The binder covered a largely helical surface of a bacterial anti-sigma factor antagonist, where leucine, isoleucine and phenylalanine side chains lay among polar and charged ones. It was a nanobody, contacting this surface through framework residues and its three complementarity-determining regions, CDR1 to CDR3.

Target sequence: MATVNVEQTQQGVVLKIDGRFDFNLHGEFRDAYEGALRENEPAKFIIDMAGTEYMDSSALGMLLILRDRLGCNSNRQVIVNCNKDILEILQVSNFDKLFTIQ

Starting nanobody: EVQLVESGGGVVQPGGSLRLSCVASRITSRLKFMAWYRQTPGNQRDWLATIAAEDGKIYADSVKGRFTVSRDNAKNTVYLQMNSLRPEDTALYYCRDLLHAYWGQGTLVTVSS

Predicted structure:
Amino acid sequence: MATVNVEQTQQGVVLKIDGRFDFNLHGEFRDAYEGALRENEPAKFIIDMAGTEYMDSSALGMLLILRDRLGCNSNRQVIVNCNKDILEILQVSNFDKLFTIQ
Amino acid sequence: EVQLVESGGGVVQPGGSLRLSCVASRITSRLKFMAWYRQTPGNQRDWLATIAAEDGKIYADSVKGRFTVSRDNAKNTVYLQMNSLRPEDTALYYCRDLLHAYWGQGTLVTVSS
């Protein structure tokens, strides 16, 4: 079962996505970043995909909704720790032009 | 360079249905990631639904089960089918091209008896 875990850090808010990043995670993902915005208005969100096993087009859509919520500012969203398959999906979809991917 | 035009809004009784359309003109890319939002006076825009590149669909909890997003690429059109409408669904409804950050002008939906 997939989860979103929220961690506050000095660099920003980390959203750790474990398992399948697909349409079933949408509510939890949205609640996580909306909750963080209400509490702190963090300078940056770090989307940590170290535990992410799978990602589909619904997940890409969710990332775009967050980007829209943050004002389409690429400095406010960083995607980290992608496995090879997820990185390829992001690159084929040109998300490396919209997000910082480390 | 892209214009999004919403239509299909109107006045409807509680429990009724409406189908909103969002036609994209002068598209230089496919309608891969399209979303519907709504806004009431004095409030920020609320995300409602997104249809992704391979027809992946996600919905806000407030509309899940009542609203359905769909797409007709041949017509460059995205739809929002709204069923079981409630007075709290009264709002200005916008479509948005999430990939290119475009907005439409909005179409008004009023649900009242």

Residues are numbered sequentially along each chain, without an antibody numbering scheme. All structures were computed, and every statement about binding is a prediction drawn from a modeled interface, not a measurement. Each mutant was built on the baseline, the best design up to that point, and compared with it.

## F33->D in CDR1

The binder's F33 lay against L60, G61 and L64 of a target helix. Replacing it with aspartate brought a large predicted loss, and the starting design remained the baseline.

The mutant could not be placed reliably on the target. Glycine leaves a shallow space on a helix, and with leucines beside it, that space suits a broad nonpolar ring. Aspartate probably covered too little of it and brought a charge that is costly to remove from water.

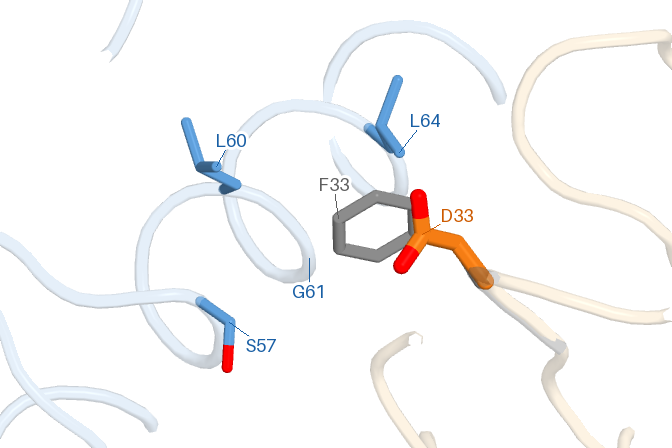
F33->D laid onto the earlier pose near target S57, L60, G61 and L64, with the old side chain gray, the new one orange and target residues blue. In every panel, a dashed line is a polar contact in that particular model; the text goes by what most predictions agree on, which may be fewer bonds.

## R96->D in CDR3

The binder's R96 rested against the target's D68 and formed a salt bridge with it. The mutant with aspartate here was predicted to bind far more weakly and was set aside.

No dependable model of its complex emerged. The replacement shortened the side chain and reversed its charge, so it likely traded an attraction to D68 for a repulsion.

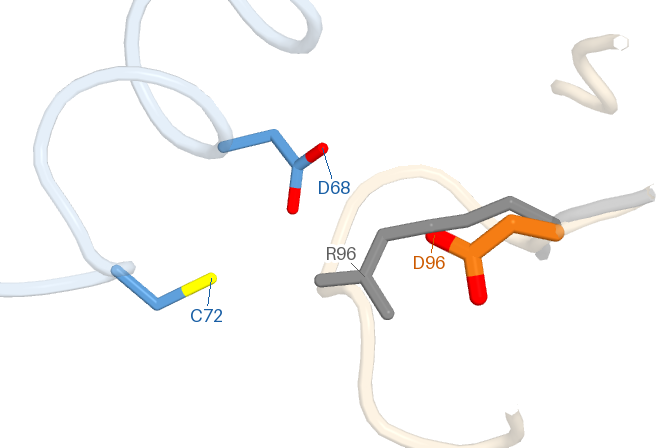
R96->D laid onto the earlier pose, with target D68 and C72.

## G56->K in CDR2

The binder's G56, lacking a side chain, only grazed the target's S57 and S58. Lysine in its place gave a large predicted gain, and this mutant became the baseline.

The new K56 formed a salt bridge with the target's D56 and lay against S58. Nearby, the binder's A53 gained a backbone hydrogen bond to target S57, while R96 lost its close packing with D68 but kept the salt bridge. A long side chain with a charged tip probably let CDR2 engage a polar patch that glycine could hardly reach.

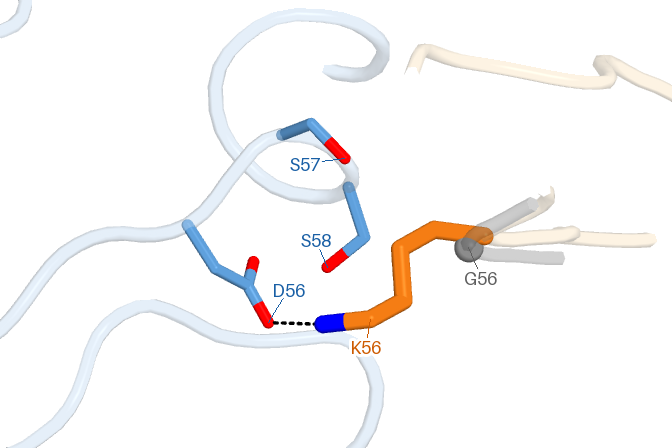
G56->K beside target D56, S57 and S58.

## R96->M in CDR3

In the new baseline, the binder's R96 still paired with the target's D68. Methionine at this position was predicted to be severely damaging, and arginine stayed.

The mutant's placement was uncertain. Methionine retains much of arginine's length and flexibility but has no charge, which suggested that filling the space was insufficient without a group able to pair with the carboxylate.

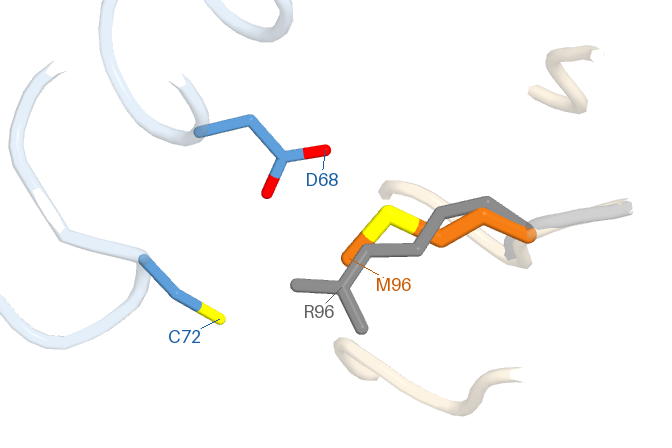
R96->M superimposed on the earlier pose near target D68 and C72.

## R96->S in CDR3

Serine was substituted for the same binder arginine, the salt-bridge partner of target D68. A large predicted loss followed, leaving the baseline unchanged.

Again the modeling settled on no trustworthy arrangement. A hydroxyl can hydrogen-bond to aspartate, but serine is short and neutral, and it presumably supplied neither the reach nor the charge of arginine.

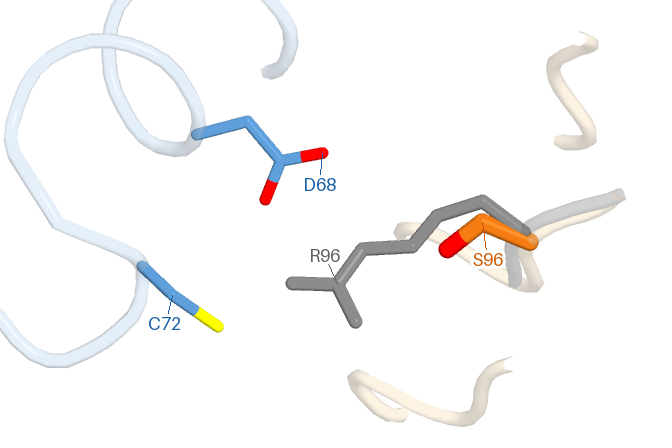
R96->S laid onto the earlier pose, showing target D68 and C72.

## K56->L in CDR2

The binder's K56, which bridged to target D56 and contacted S58, was replaced with leucine. This mutant was predicted to bind more weakly, so lysine was retained.

L56 still touched both target residues, but the salt bridge was gone. A purely nonpolar side chain seemed a poorer match for an aspartate and a serine. Together with the glycine comparison, this suggested that both reach and a polar tip were useful here.

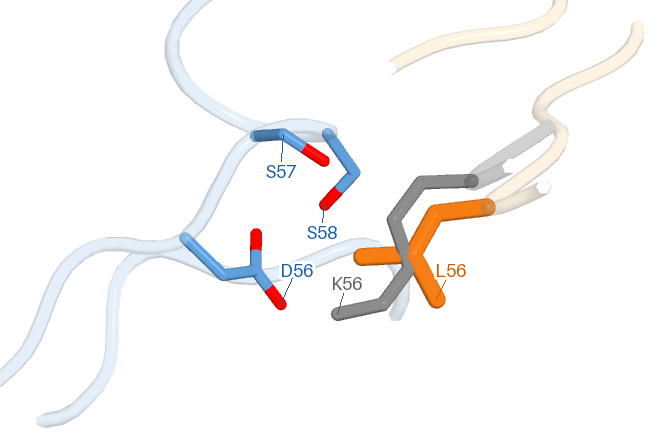
K56->L next to target D56, S57 and S58.

## L98->I in CDR3

The binder's L98 sat against the target's L64. Exchanging it for its isomer isoleucine produced a large predicted loss, and the replacement was dropped.

The model of the complex was too uncertain to show new contacts. Isoleucine matches leucine in size and nonpolar character but branches closer to the backbone. That shape may have fitted poorly against the target helix or disturbed the conformation of CDR3.

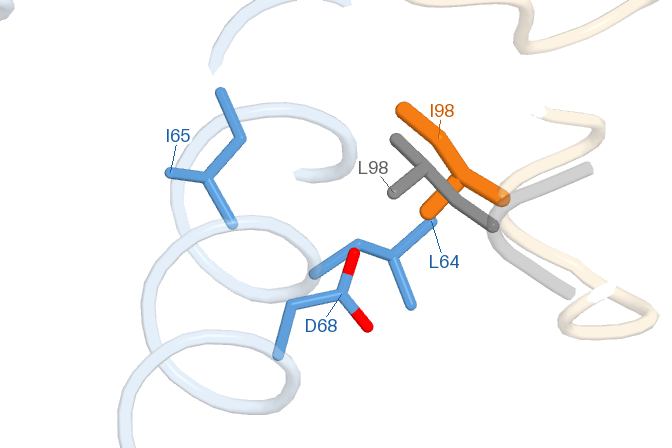
L98->I with target L64, I65 and D68.

## R96->A and L98->K in CDR3

This mutant changed two binder residues: R96, paired with target D68, became alanine, and L98, in contact with target L64, became lysine. It was predicted to bind far more weakly and did not displace the baseline.

No reliable binding position was found. Alanine could not form the salt bridge, and lysine put a charge beside a nonpolar contact. The positive charge at 98 evidently did not rescue the design, but its own effect could not be separated from the loss of arginine.

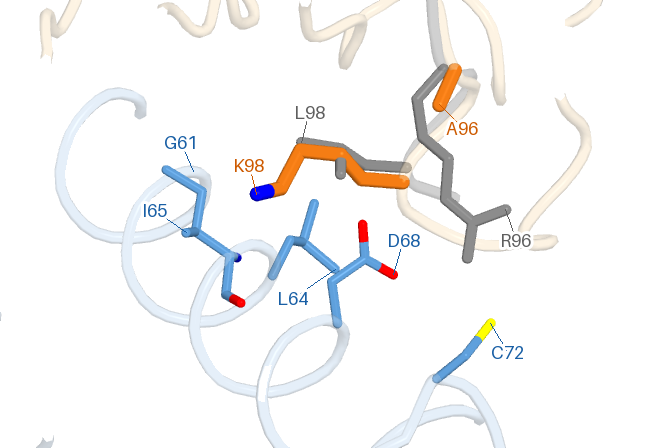
R96->A and L98->K laid onto the earlier pose near target G61, L64, I65, D68 and C72.

## Y59->M in CDR2 and R96->N in CDR3

The binder's Y59, in light contact with target H26, became methionine, while R96, bridged to target D68, became asparagine. Together the replacements were predicted to be severely damaging, and neither was kept.

The complex could not be modeled with confidence. Given the single replacements at 96, loss of the salt bridge could have accounted for the result, so little could be concluded about methionine at 59.

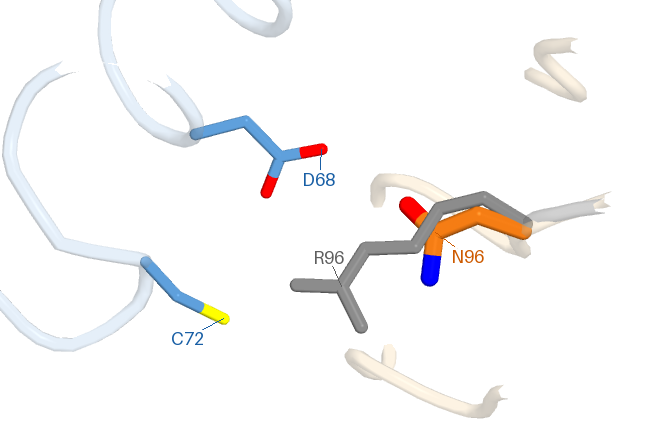
R96->N, one of the two replacements, laid onto the earlier pose with target D68 and C72.

## R96->E in CDR3

Glutamate took the place of the binder's R96 opposite its salt-bridge partner, target D68. The result was a large predicted loss, and the baseline stood.

This mutant also lacked a credible bound arrangement. Glutamate reaches farther than aspartate but carries the same negative charge. The acidic and neutral replacements at 96 all removed the positive partner for D68, the simplest explanation for their shared outcome.

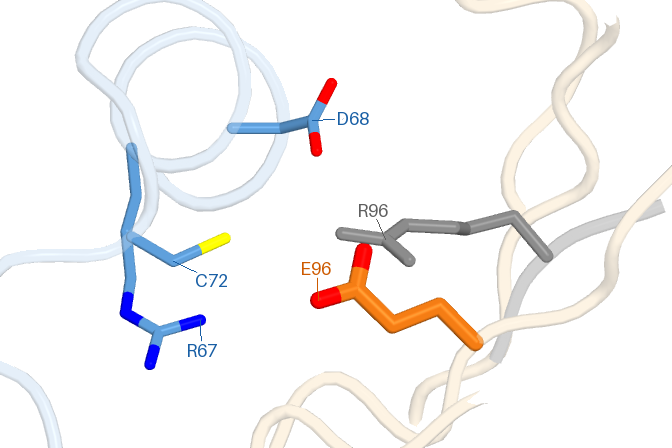
R96->E near target R67, D68 and C72.

## I58->L in CDR2

The binder's I58 nestled among the target's F23, H26, M62 and I65. With leucine there, the mutant was predicted to bind more tightly, and it became the baseline.

L58 kept the contacts with F23 and H26, while those with M62 and I65 were no longer evident in this model. The contacts therefore did not explain the improvement. Leucine's more distant branch point may simply have suited this mostly nonpolar site better.

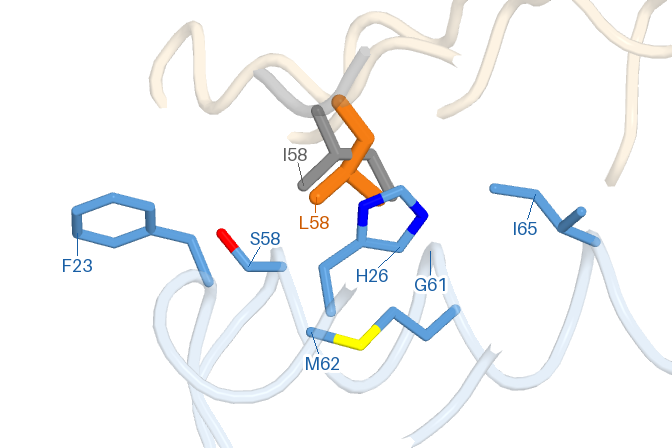
I58->L among target F23, H26, S58, G61, M62 and I65.

## A53->L in CDR2

The binder's A53 made a backbone hydrogen bond to the target's S57. Leucine was predicted to be tolerated, with essentially no change in binding, and the baseline kept alanine.

L53 preserved the hydrogen bond and added packing against S57. A bond made through the backbone can survive a change of side chain, and extra nonpolar bulk beside a small polar residue apparently offered little.

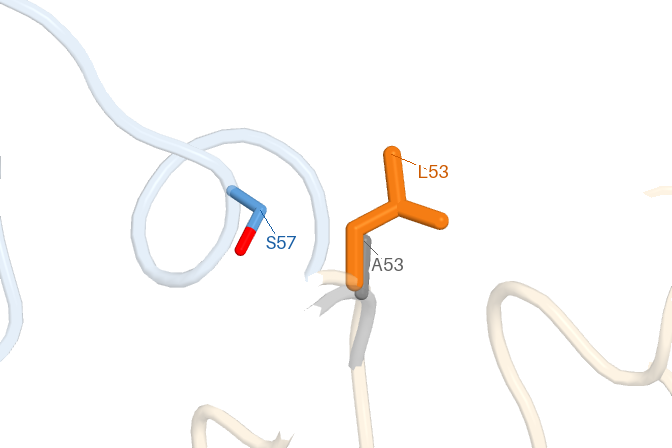
A53->L beside target S57.

## L98->I with leucine at 58

Isoleucine was again substituted for the binder's L98, which contacted target L64, this time in the baseline carrying L58. The mutant was predicted to bind far more weakly, and leucine remained.

As before, its position on the target was unresolved. The same result in two backgrounds supported the inference that side-chain shape mattered at 98, beyond nonpolar character alone.

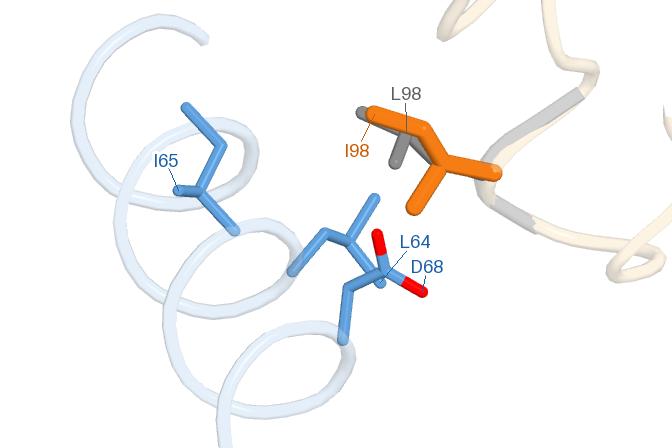
L98->I near target L64, I65 and D68.

## K57->D in CDR2 and L99->V in CDR3

The binder's K57, which had no consistent target contact, became aspartate, and its L99, which lay against target L64, became valine. The pair yielded a predicted gain and was carried forward as the baseline.

The binder's D57 brushed target F23, and V99 made only light contact with the target's L64, R67 and L98. The contacts of CDR2 also shifted. Binder A52 moved its packing from target S57 to S58, and A53 lost its hydrogen bond to S57. Binder K56 gave up its salt bridge with target D56, gaining contact with F23 and a backbone hydrogen bond to S58.

The benefit may have come from this reseating of the loop, though neither replacement was tested alone and neither could be credited. The K56 salt bridge was evidently dispensable in this arrangement.

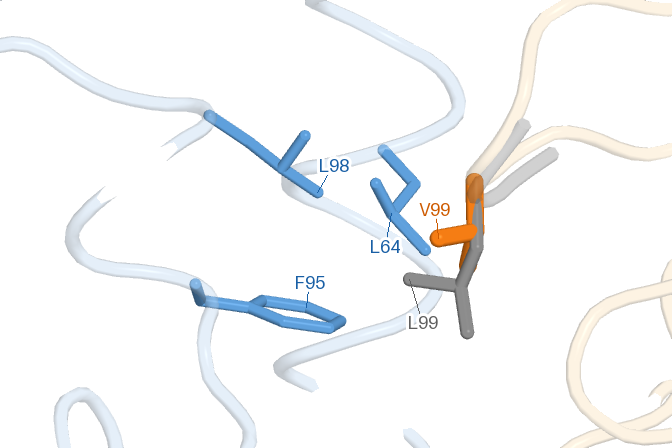
L99->V, one of the two replacements, with the target's L64, F95 and L98.

## Y59->R in CDR2

The binder's Y59 made only glancing contact with target H26. Arginine was predicted to be severely damaging, so tyrosine was retained.

R59 touched H26 just as lightly, but neighboring contacts disappeared: binder A52 no longer met target S58, K56 lost its backbone hydrogen bond to that serine, and binder L58 lost contact with target M62. Tyrosine may thus have helped position CDR2 while contributing little directly.

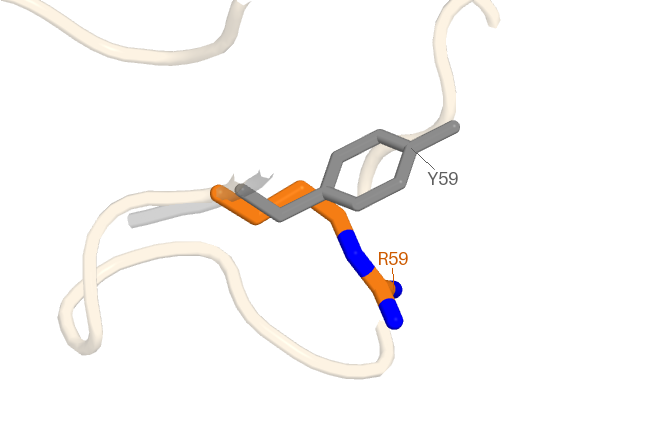
Y59->R, with no target residue close enough to be drawn.

## L58->I in CDR2

In this baseline, the binder's L58 contacted the target's F23, H26, G61, M62 and I65. Restoring isoleucine led to a predicted loss, and leucine stayed.

I58 kept F23, H26 and I65 but did not reach G61 or M62. The binder's framework W47 also lost contact with H26, although R96 regained packing against D68. Leucine was thus favored in both directions of the exchange, probably for its shape, though the particular contacts varied between backgrounds.

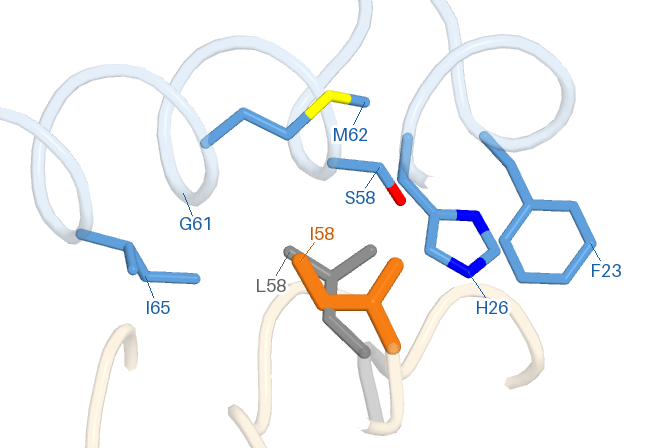
L58->I among target F23, H26, S58, G61, M62 and I65.

## The resulting design and the target's preferences

The best design overall carried G56->K, K57->D, I58->L and L99->V. It was predicted to bind far more tightly than the starting nanobody, and its interface was modeled with confidence.

Final nanobody: EVQLVESGGGVVQPGGSLRLSCVASRITSRLKFMAWYRQTPGNQRDWLATIAAEDKDLYADSVKGRFTVSRDNAKNTVYLQMNSLRPEDTALYYCRDLVHAYWGQGTLVTVSS

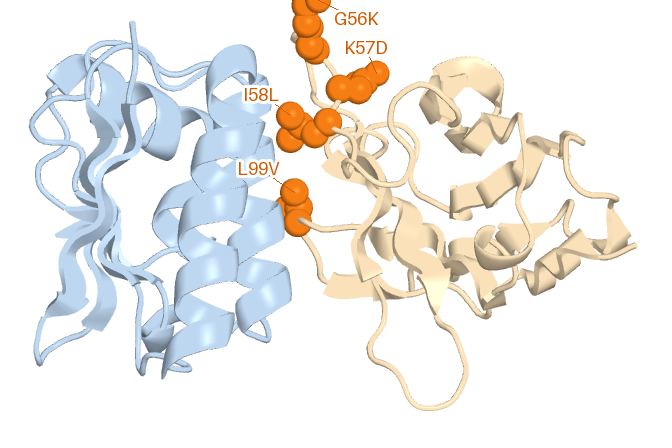
The whole final complex, with the target pale blue, the binder pale orange and the side chains that differ from the start as orange spheres.

The predictions favored nonpolar coverage of the target's helices, supported by a charge pair. Binder F33 supplied an aromatic ring over target L60, G61, L64 and F95. Leucine was preferred to isoleucine both at binder 58, among target F23, H26, G61, M62 and I65, and at binder 98, which lay against target L64 and D68 and made a backbone hydrogen bond to R67. Target D68 called for arginine at binder 96, although lysine was never tested there.

In CDR2, the predictions preferred lysine at 56 to glycine or leucine, and tyrosine at 59 to arginine, while 53 accepted a larger side chain. D57 and V99 were supported only as a pair. Other binder contacts went untested: Y37 hydrogen-bonded to target D68, W47 covered H26, R30 and I65, T50 touched I65, and A52 met S58.

The changes to avoid, by these predictions, were an acidic or neutral residue at binder 96, aspartate at 33, arginine at 59, and isoleucine in place of either interface leucine.